User: The target is type III pantothenate kinase from Chloroflexota.

Target sequence: MLLTIDIGNTTTSLGLFEETANKDNTYNLLHRWDISTSLNNTPDEYGSTISNLIGINGYTVEHIKSTSICSVVPSITSTFTKMSEFYFNCSPLVIGTGIKTGINISYDSPRDVGTDRIVDAAAALQLYGGPAIIVDLGTATVFDAIDEKGTYLGGAITPGIEIAAETLFQKGSQLHRVELKAPPQAIGKNTIHSLQSGLLFGFADLIRGMIKRFKSELKNPDTTVIGTGGLVHEINQKENLFDIINPNLTITGLAIIYNLNKN

Starting nanobody, numbered sequentially: QVQLQESGGGLVQAGGSLRLSCAASGSFRKLLIAGWYRQAPGKQRELVAHSGVGGLTDYADSVKGRFTISRDNAKNTVYLQMNSLKPEDTAVYYCNADLLLRGREIGDYWGQGTQVTVSS

In silico complex, binder last:
């Protein structure tokens, strides 16, 4: 089995993949876990937590033969490398310079592109082809563009909906947290519905507008739009923003890139 | 409504070649990951080869170097070029594909199969 590890600023996502070829197999995700990203955890703390999650869900830790890591938190990349070596007896594939990704990068400074965005682009290209737009609804809301030739063109970054909501609630003494749920109509008739409208309908329209701009610059109205991230289902409810929803895009991309670099 | 249609199977002598085709038709938006499986009499169905939309391919060890998968995305068609055929390649070959439907669902579809028979 292959364990893929996406180390984000807030959340670390784990994907367990079947290594052997069978009829369902090139990107066969067996199980997914999300854990909090902690700058202070030791290799033993992560190893114990991850091994326990795997074992509790009926998988055998000794069957993990490979690991694949992307990280936007450089300070803990070495922690996970040591954890992989100590607990899984394998050196991880760490996404970075010199790794085959299957995509070309057309960014002013290719080293400035976050490895998670490259992994997402590689996954989108392999699974769905270009041209494509990836919308990642995580800690930030991130837009990434791939052309029809498999070139990563760049994108856009804005605060995530939860960060925006938290900022509003912390700054407003009369504003309280609300469930991220679509209200009956856009013109809210009370404070709860006004907040829900601005957060859900407002972000949906932000996403829709950016998708329209990207399709125009790609010169292709049939560009495939892929939604991912923890809030993708909540924002897409009645809005119909995405052609494809894949919450597992990044962890699957790590499996794809691992397969490009094995041997 | 949505159909995968295989063609190109038949009888061939050992060392020969065949080319299989799988055409997707019906109401769908895009052909996604697609490939070929085979089932010999009395055995389980096994993966032969598959191709992602972006052109990445994977092969079973038993066919690597002899078989080549390719695709024409404009025609929604996947091909399997089978060279240096052996009697153990005798099987029913099935096309399998994921399709993005117009309702923004991804469906998993199978063809009816085409027989490949390799005589010694």
């Amino acid at each position: 089995m292959l364990l893929t590890i996406d180390i984000g600023n807030t959340t670390t996502s784990l994907g367990l993949f079947e290594e052997t070829a069978n009829k369902d197999n090139t990107y066969n995700l067996l199980h997914r876990w999300d854990i909090s990203t902690s700058l202070n955890n030791t290799p033993d703390e992560y190893g114990s937590t991850i091994s326990n999650l795997i074992g509790i869900n009926g998988y055998t830790v000794e069957h993990i033969k490979s690991t694949s890591i992307c990280s936007v938190v450089p300070s803990i990349t070495s922690t996970f490398t040591k954890m992989s070596e100590f607990y899984f007896n394998c050196s991880p594939l760490v996404i970075g310079t010199g790794i085959k990704t299957g995509i070309n990068i057309s960014y002013d400074s290719p080293r400035d592109v976050g490895t998670d965005r490259i992994v997402d682009a590689a996954a989108a290209l392999q699974l769905y082809g270009g041209p494509a737009i990836i919308v990642d609804l995580g800690t930030a809301t991130v837009f990434d563009a791939i052309d029809e030739k498999g070139t990563y063109l760049g994108g856009a970054i804005t605060p995530g909906i939860e960060i925006a909501a938290e900022t509003l609630f912390q700054k407003g003494s009369q504003l309280h947290r609300v469930e991220l749920k679509a209200p009956p109509q856009a013109i809210g008739k009370n404070t709860i519905h006004s907040l829900q409208s601005g957060l859900l309908f407002g972000f949906a329209d932000l996403i829709r507008g950016m998708i329209k701009r990207f399709k125009s610059e790609l010169k292709n109205p049939d560009t495939t739009v892929i939604g991912t991230g923890g809030l993708v289902h909540e924002i897409n409810q009645k809005e119909n923003l995405f052609d494809i929803i894949n919450p597992n895009l990044t962890i699957t991309g790590l499996a794809i890139i691992y397969n490009l670099n094995k041997n | 409504q949505v159909q995968l249609q295989e063609s190109g199977g038949g009888l061939v002598q050992a060392g020969g070649s065949l080319r299989l085709s799988c055409a997707a038709s019906g109401s769908f938006r895009k052909l996604l990951i697609a490939g070929w499986y085979r089932q010999a009499p009395g055995k389980q169905r096994e993966l032969v080869a598959h191709s992602g939309v972006g052109g990445l391919t994977d092969y079973a060890d038993s066919v690597k170097g002899r078989f080549t998968i390719s695709r024409d995305n404009a025609k929604n068609t996947v091909y399997l070029q089978m060279n240096s055929l052996k009697p153990e390649d005798t099987a029913v070959y099935y096309c399998n594909a994921d399709l993005l439907l117009r309702g923004r669902e991804i469906g998993d579809y199978w063809g009816q199969g085409t027989q490949v028979t390799v005589s010694s």

Model: All structures and binding effects here are computed rather than measured, and may be mistaken.

User: The first mutant carries Arg102Tyr and Arg104Lys in CDR3. Arg102 has no steady contact, while Arg104 hydrogen-bonds to the target's Asn240 and Phe242 and forms a salt bridge with Asp243. What is this likely to do to binding?

Model: Likely nothing, so the baseline stays. Tyr102 makes no steady contact either. Lys104 loses Phe242 but keeps the salt bridge and a bond to the Asn240 backbone, so either positive side chain seems to suit this spot.

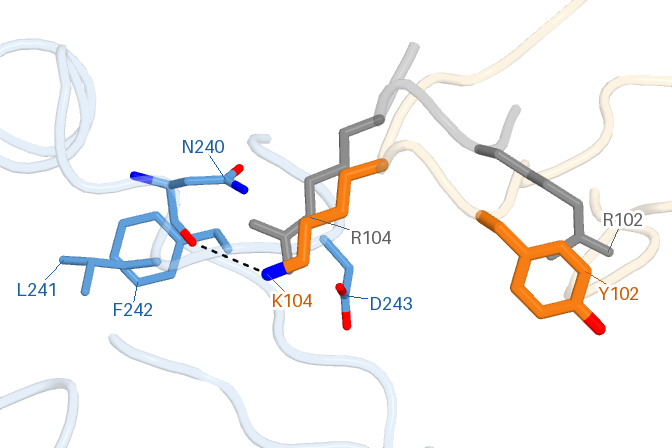
Arg104Lys and Arg102Tyr with target Asn240, Phe242 and Asp243, showing old side chains in gray, new ones in orange and target residues in blue. Here and below, any dashes link polar atoms that lie close in one sampled model; the description keeps to bonds found in a majority of the models.

User: In CDR2, Gly54 makes a backbone hydrogen bond with the target's Leu125, and Leu56 contacts Gln126 and Leu260. Do Gly54Met and Leu56Phe weaken binding?

Model: Yes, they are predicted to, and both are dropped. The mutant has no reliable placement on the target. A loop lying this close to the target's helix may lack room for the added bulk.

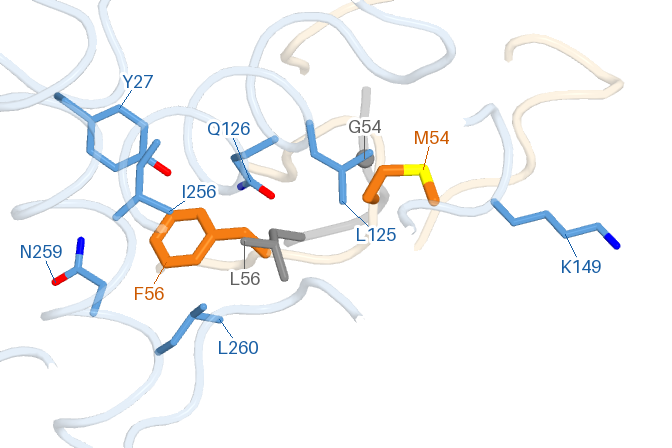
Gly54Met and Leu56Phe with target Leu125, Gln126 and Leu260.

User: Take Gly52Arg, Leu56Phe, Leu100Glu and Arg104Gln. Gly52 grazes the target's Gln126, Leu56 meets Gln126 and Leu260, Leu100 rests against Ile244, and Arg104 pairs with Asp243. Does this mutant sacrifice binding strength?

Model: Yes, predicted strength falls, and the baseline stands. No dependable binding arrangement emerges. Gln104 cannot form a salt bridge and Glu100 replaces a hydrophobic contact with a charge, but any of the mutations could be responsible.

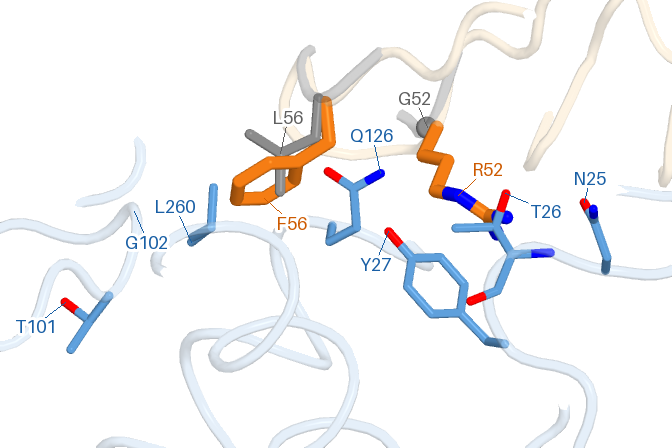
Gly52Arg and Leu56Phe laid onto the baseline's pose, with target Tyr27, Gln126 and Leu260.

User: Estimate whether Gly52Leu with Arg104Lys improves, impairs or maintains binding. Gly52 only brushes the target's Gln126, and Arg104 engages Asn240, Phe242 and Asp243.

Model: It likely improves binding greatly, and this mutant becomes the baseline. Leu52 nestles against the target's Tyr27 and Gln126, while Lys104 holds on to Asn240 and Asp243. The binder's Gly54 shifts its backbone bond from Leu125 to Gln126. Leucine plausibly fills space that glycine leaves empty, though neither mutation is tested alone.

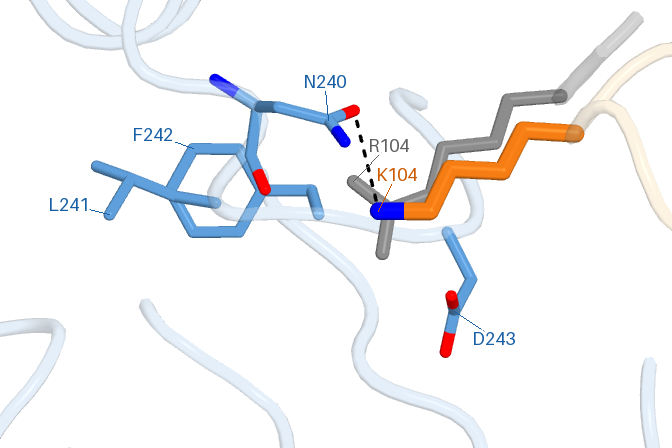
Arg104Lys with target Asn240, Phe242 and Asp243.

User: Next come Arg29Val in CDR1 and Asn96Gly, Ala97Leu and Asp108Asn in CDR3. Arg29 bonds to the target's Asp222 backbone and pairs with Asp243. Asn96 hydrogen-bonds to the target's Lys23, Ala97 skims it, and Asp108 forms a salt bridge with it. Is this an upgrade over the baseline?

Model: No, it is a large predicted downgrade and is set aside. The mutant finds no convincing position. It removes charge partners for both Asp243 and Lys23, which probably costs it anchoring at separate sites.

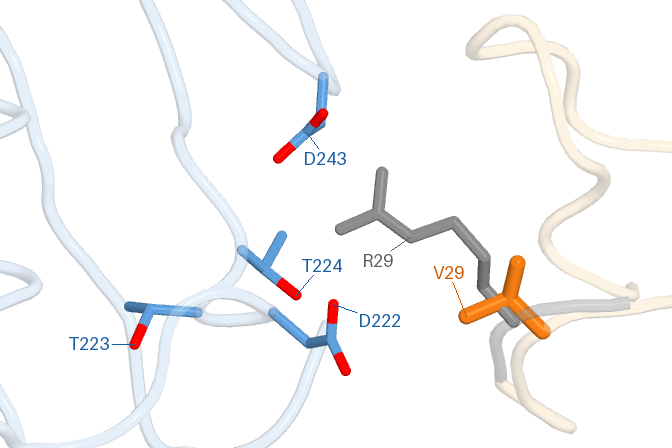
Arg29Val with target Asp222, Thr224 and Asp243.

User: Val53 in CDR2 shares a backbone hydrogen bond with the target's Gln126 and lies against Leu127, Tyr128 and Gly129. Gly107 in CDR3 has no steady contact. What are Val53Ile and Gly107Leu likely to do to binding?

Model: Likely enhance it, and both enter the baseline. Ile53 keeps valine's contacts, Leu107 makes no lasting ones, and the binder's Leu52 now also reaches Leu127. A slightly larger branched side chain may seat CDR2 more snugly, but the contacts don't show which mutation matters.

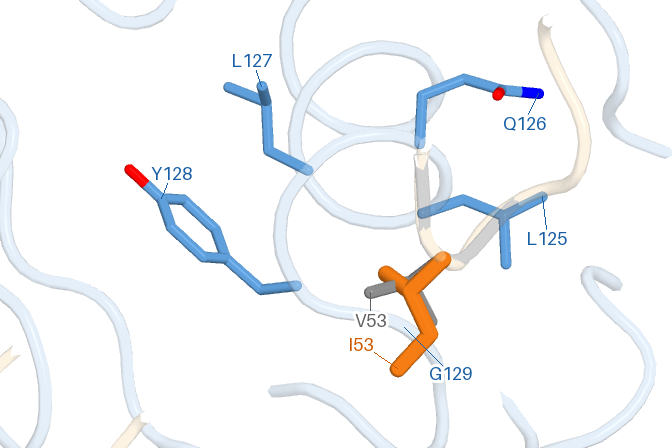
Val53Ile with target Gln126, Leu127, Tyr128 and Gly129.

User: Do Arg29Gly, Leu32Phe, Ile53Phe and Leu56Ala weaken binding? Arg29 holds the target's Asp222 and Asp243, Leu32 touches Tyr128, and Ile53 runs along Gln126 to Gly129. Leu56 contacts Tyr27, Gln126, Ile256, Asn259 and Leu260.

Model: Yes, severely in the prediction, so none is kept. How the mutant would sit is unclear. Gly29 gives up a salt bridge, Ala56 gives up hydrophobic surface, and the phenylalanines may crowd the region around Tyr128.

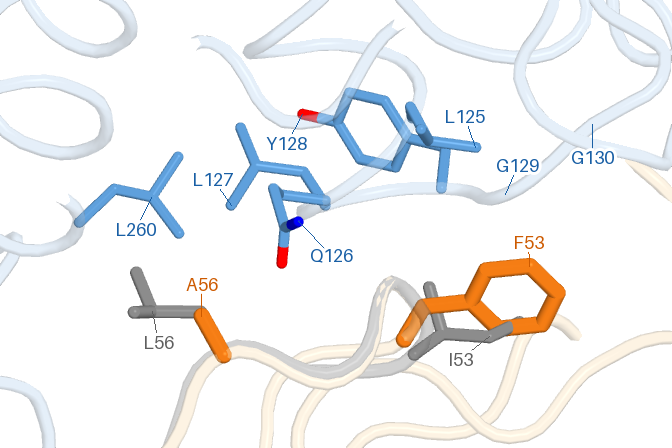
Ile53Phe and Leu56Ala laid onto the baseline's pose, with target Gln126, Tyr128 and Leu260.

User: Lys30 in CDR1 hydrogen-bonds to the target's Thr224 and the backbone of Tyr128 and Gly129. Leu56 lies against Tyr27, Ile256, Asn259 and Leu260. Do Lys30His and Leu56Ile sacrifice binding strength?

Model: Yes, a great deal of predicted strength is lost, and the baseline stays. His30 only grazes Tyr128 and Thr224, probably lacking lysine's reach. Ile56 contacts Gln126 and Leu260 but loses Tyr27, Ile256 and Asn259, perhaps because it branches closer to the backbone. The binder's Ile53 also loses its backbone bond to Gln126.

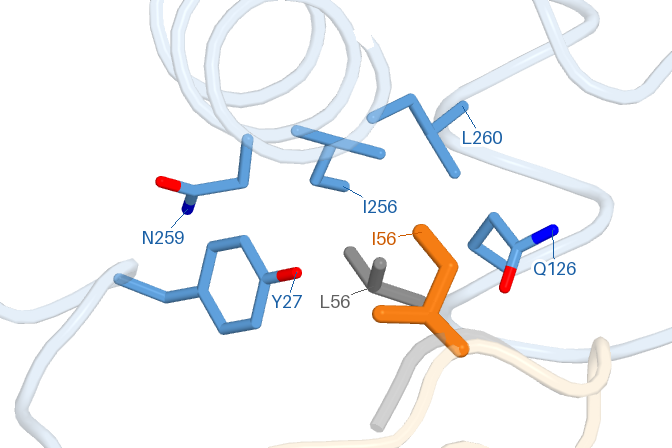
Leu56Ile with target Tyr27, Gln126, Ile256, Asn259 and Leu260.

User: Estimate whether Arg29His with Leu52Thr improves, impairs or maintains binding. Arg29 engages the target's Asp222 and Asp243, and Leu52 sits against Tyr27, Gln126 and Leu127.

Model: It likely impairs binding badly and is not carried forward. His29 keeps the Asp222 backbone bond but loses the salt bridge. Thr52 trades leucine's packing for hydrogen bonds to Gln126, while the binder's Gly54 and Gly55 lose theirs to that residue. The new bonds apparently cannot offset these losses.

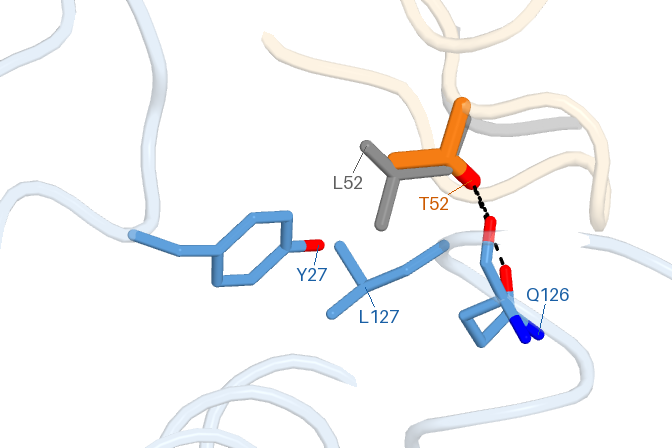
Leu52Thr with target Tyr27, Gln126 and Leu127.

User: Consider Ile33Pro, Thr57Ala, Arg102Tyr and Gly103Asn. Ile33 in CDR1 touches the target's Asn25, and the others have no steady contact. Is this an upgrade over the baseline?

Model: Yes, it is a predicted upgrade and becomes the baseline. Pro33 lies against the target's Lys23 and Asp24, while the other new residues make no lasting contact. The binder's Leu47 and His50 now meet Lys23, and His50 hydrogen-bonds to Thr26, although Leu52 and Leu56 shed some packing. Proline's rigid ring may help seat this target loop, but its effect is not isolated.

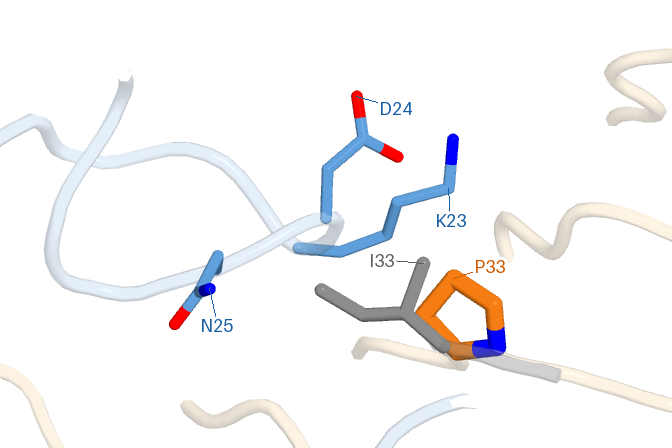
Ile33Pro with target Lys23, Asp24 and Asn25.

User: Lys30 hydrogen-bonds to the target's Thr224 and Tyr128 backbone, and Gly54 shares a backbone bond with Gln126. What are Lys30Gln and Gly54Asn likely to do to binding?

Model: Likely diminish it sharply, so both are discarded. The mutant settles into no clear pose. Glutamine, like histidine, lacks lysine's long, charged arm, and the turn at position 54 may need glycine's small size and flexibility.

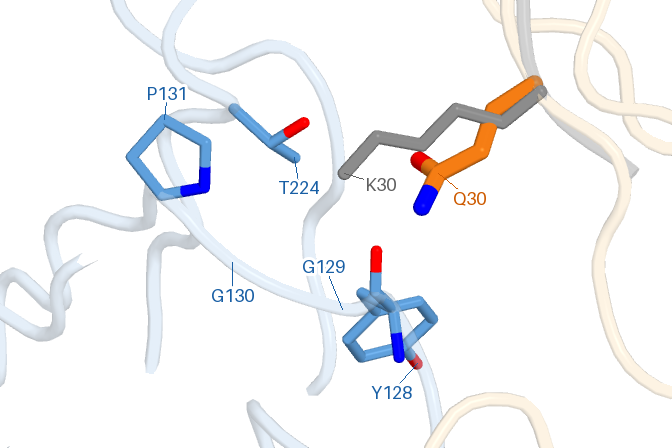
Lys30Gln laid onto the baseline's pose, with target Tyr128, Gly129 and Thr224.

User: Leu32 rests on the target's Tyr128, and Asn96 hydrogen-bonds to Lys23. Do Leu32Arg and Asn96Trp weaken binding?

Model: Yes, by a wide predicted margin, and the baseline holds. No trustworthy complex is modelled. Arginine puts a charge into a hydrophobic contact, and tryptophan may obstruct the space that Lys23 occupies.

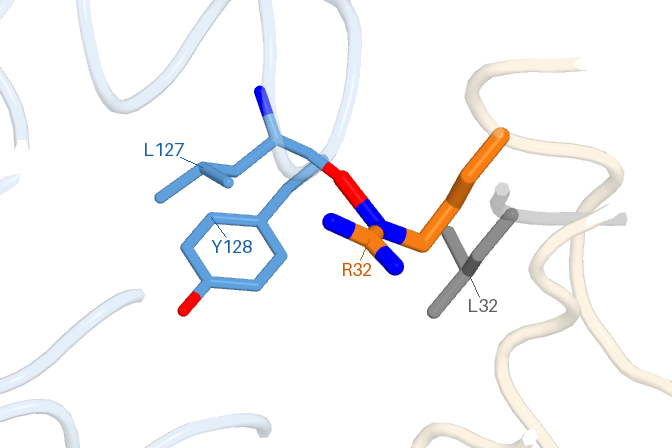
Leu32Arg with target Leu127 and Tyr128.

User: Do Leu32Ser and Asp108Ser sacrifice binding strength? Leu32 touches the target's Tyr128, and Asp108 pairs with Lys23.

Model: Yes, predicted strength drops steeply, and neither is kept. The mutant's placement is uncertain. Serine is probably too small and polar to cover Tyr128, and at position 108 it offers Lys23 no negative charge.

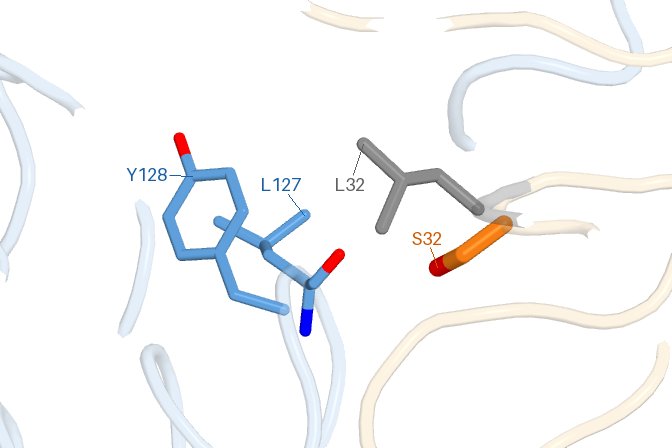
Leu32Ser laid onto the baseline's pose, with target Leu127 and Tyr128.

User: Estimate whether Leu32Tyr with Asp108Glu, at those same contacts with the target's Tyr128 and Lys23, improves, impairs or maintains binding.

Model: It likely impairs binding heavily, leaving the baseline unchanged. There is again no well-defined pose, even though glutamate preserves the charge. Tyrosine may be too bulky or glutamate too long, and their effects cannot be separated.

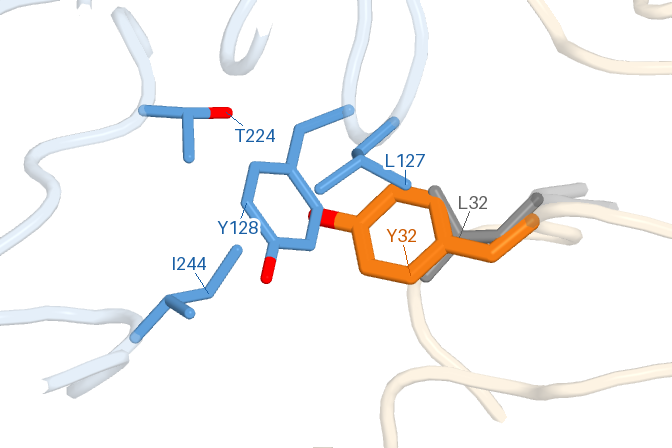
Leu32Tyr with target Leu127, Tyr128, Thr224 and Ile244.

User: Now take Arg29His, Ala34Asp, Ile53Tyr and Lys104Gln. Arg29 and Lys104 both form salt bridges with the target's Asp243, Ala34 brushes Lys23, and Ile53 lines Gln126 to Gly129. Is this an upgrade over the baseline?

Model: No, it is a major predicted downgrade and is dropped. The mutant cannot be placed with any certainty. Asp243 loses its positive partners, and tyrosine, like phenylalanine, may be too large at position 53.

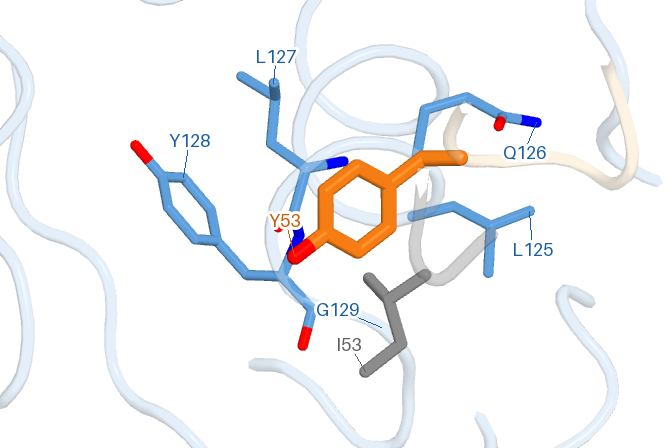
Ile53Tyr laid onto the baseline's pose, with target Gln126, Leu127, Tyr128 and Gly129.

User: Which design comes out best, and what does this target want from a binder?

Model: The best carries Ile33Pro, Gly52Leu, Val53Ile, Thr57Ala, Arg102Tyr, Gly103Asn, Arg104Lys and Gly107Leu. It is predicted to bind far better than the start, with a confidently modelled interface.

Final sequence: QVQLQESGGGLVQAGGSLRLSCAASGSFRKLLPAGWYRQAPGKQRELVAHSLIGGLADYADSVKGRFTISRDNAKNTVYLQMNSLKPEDTAVYYCNADLLLYNKEILDYWGQGTQVTVSS

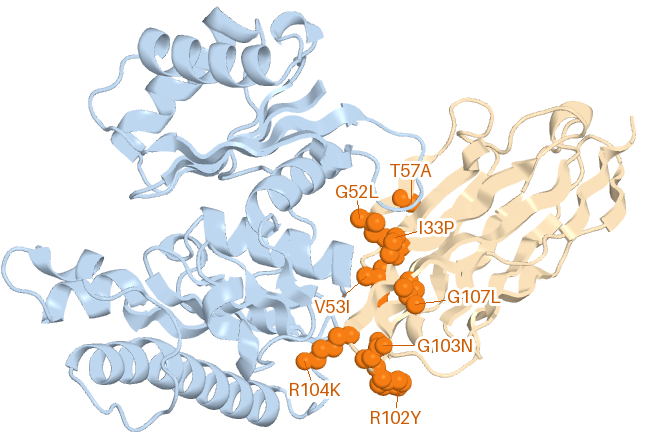
The whole final complex, with the target in pale blue, the binder in pale orange and side chains that differ from the start as orange spheres.

The predictions favor medium-sized aliphatic side chains along the target's Gln126 to Tyr128: leucine at binder positions 32, 52 and 56, and isoleucine at 53. Glycines at 54 and 55 accompany them, bonding to Gln126 through the backbone, while Leu100 covers the target's Ile244.

They also favor long, positive side chains nearby. The binder's Arg29 and Lys104 pair with Asp243, with arginine also workable at 104, and Lys30 reaches Thr224 and the Tyr128 backbone. The target's Lys23 suits polar and acidic partners, here Asn96, Asp98 and Asp108, with Pro33, Tyr37, Leu47 and His50 around it. The binder's Asp58 adds a salt bridge to the target's Lys262.

Because every mutant combines mutations, these preferences remain inferences. The predictions argue against aromatic rings at 32, 53 or 56, small polar residues at 32 or 52, replacing Gly54, and removing the charges at 29, 30, 104 or 108.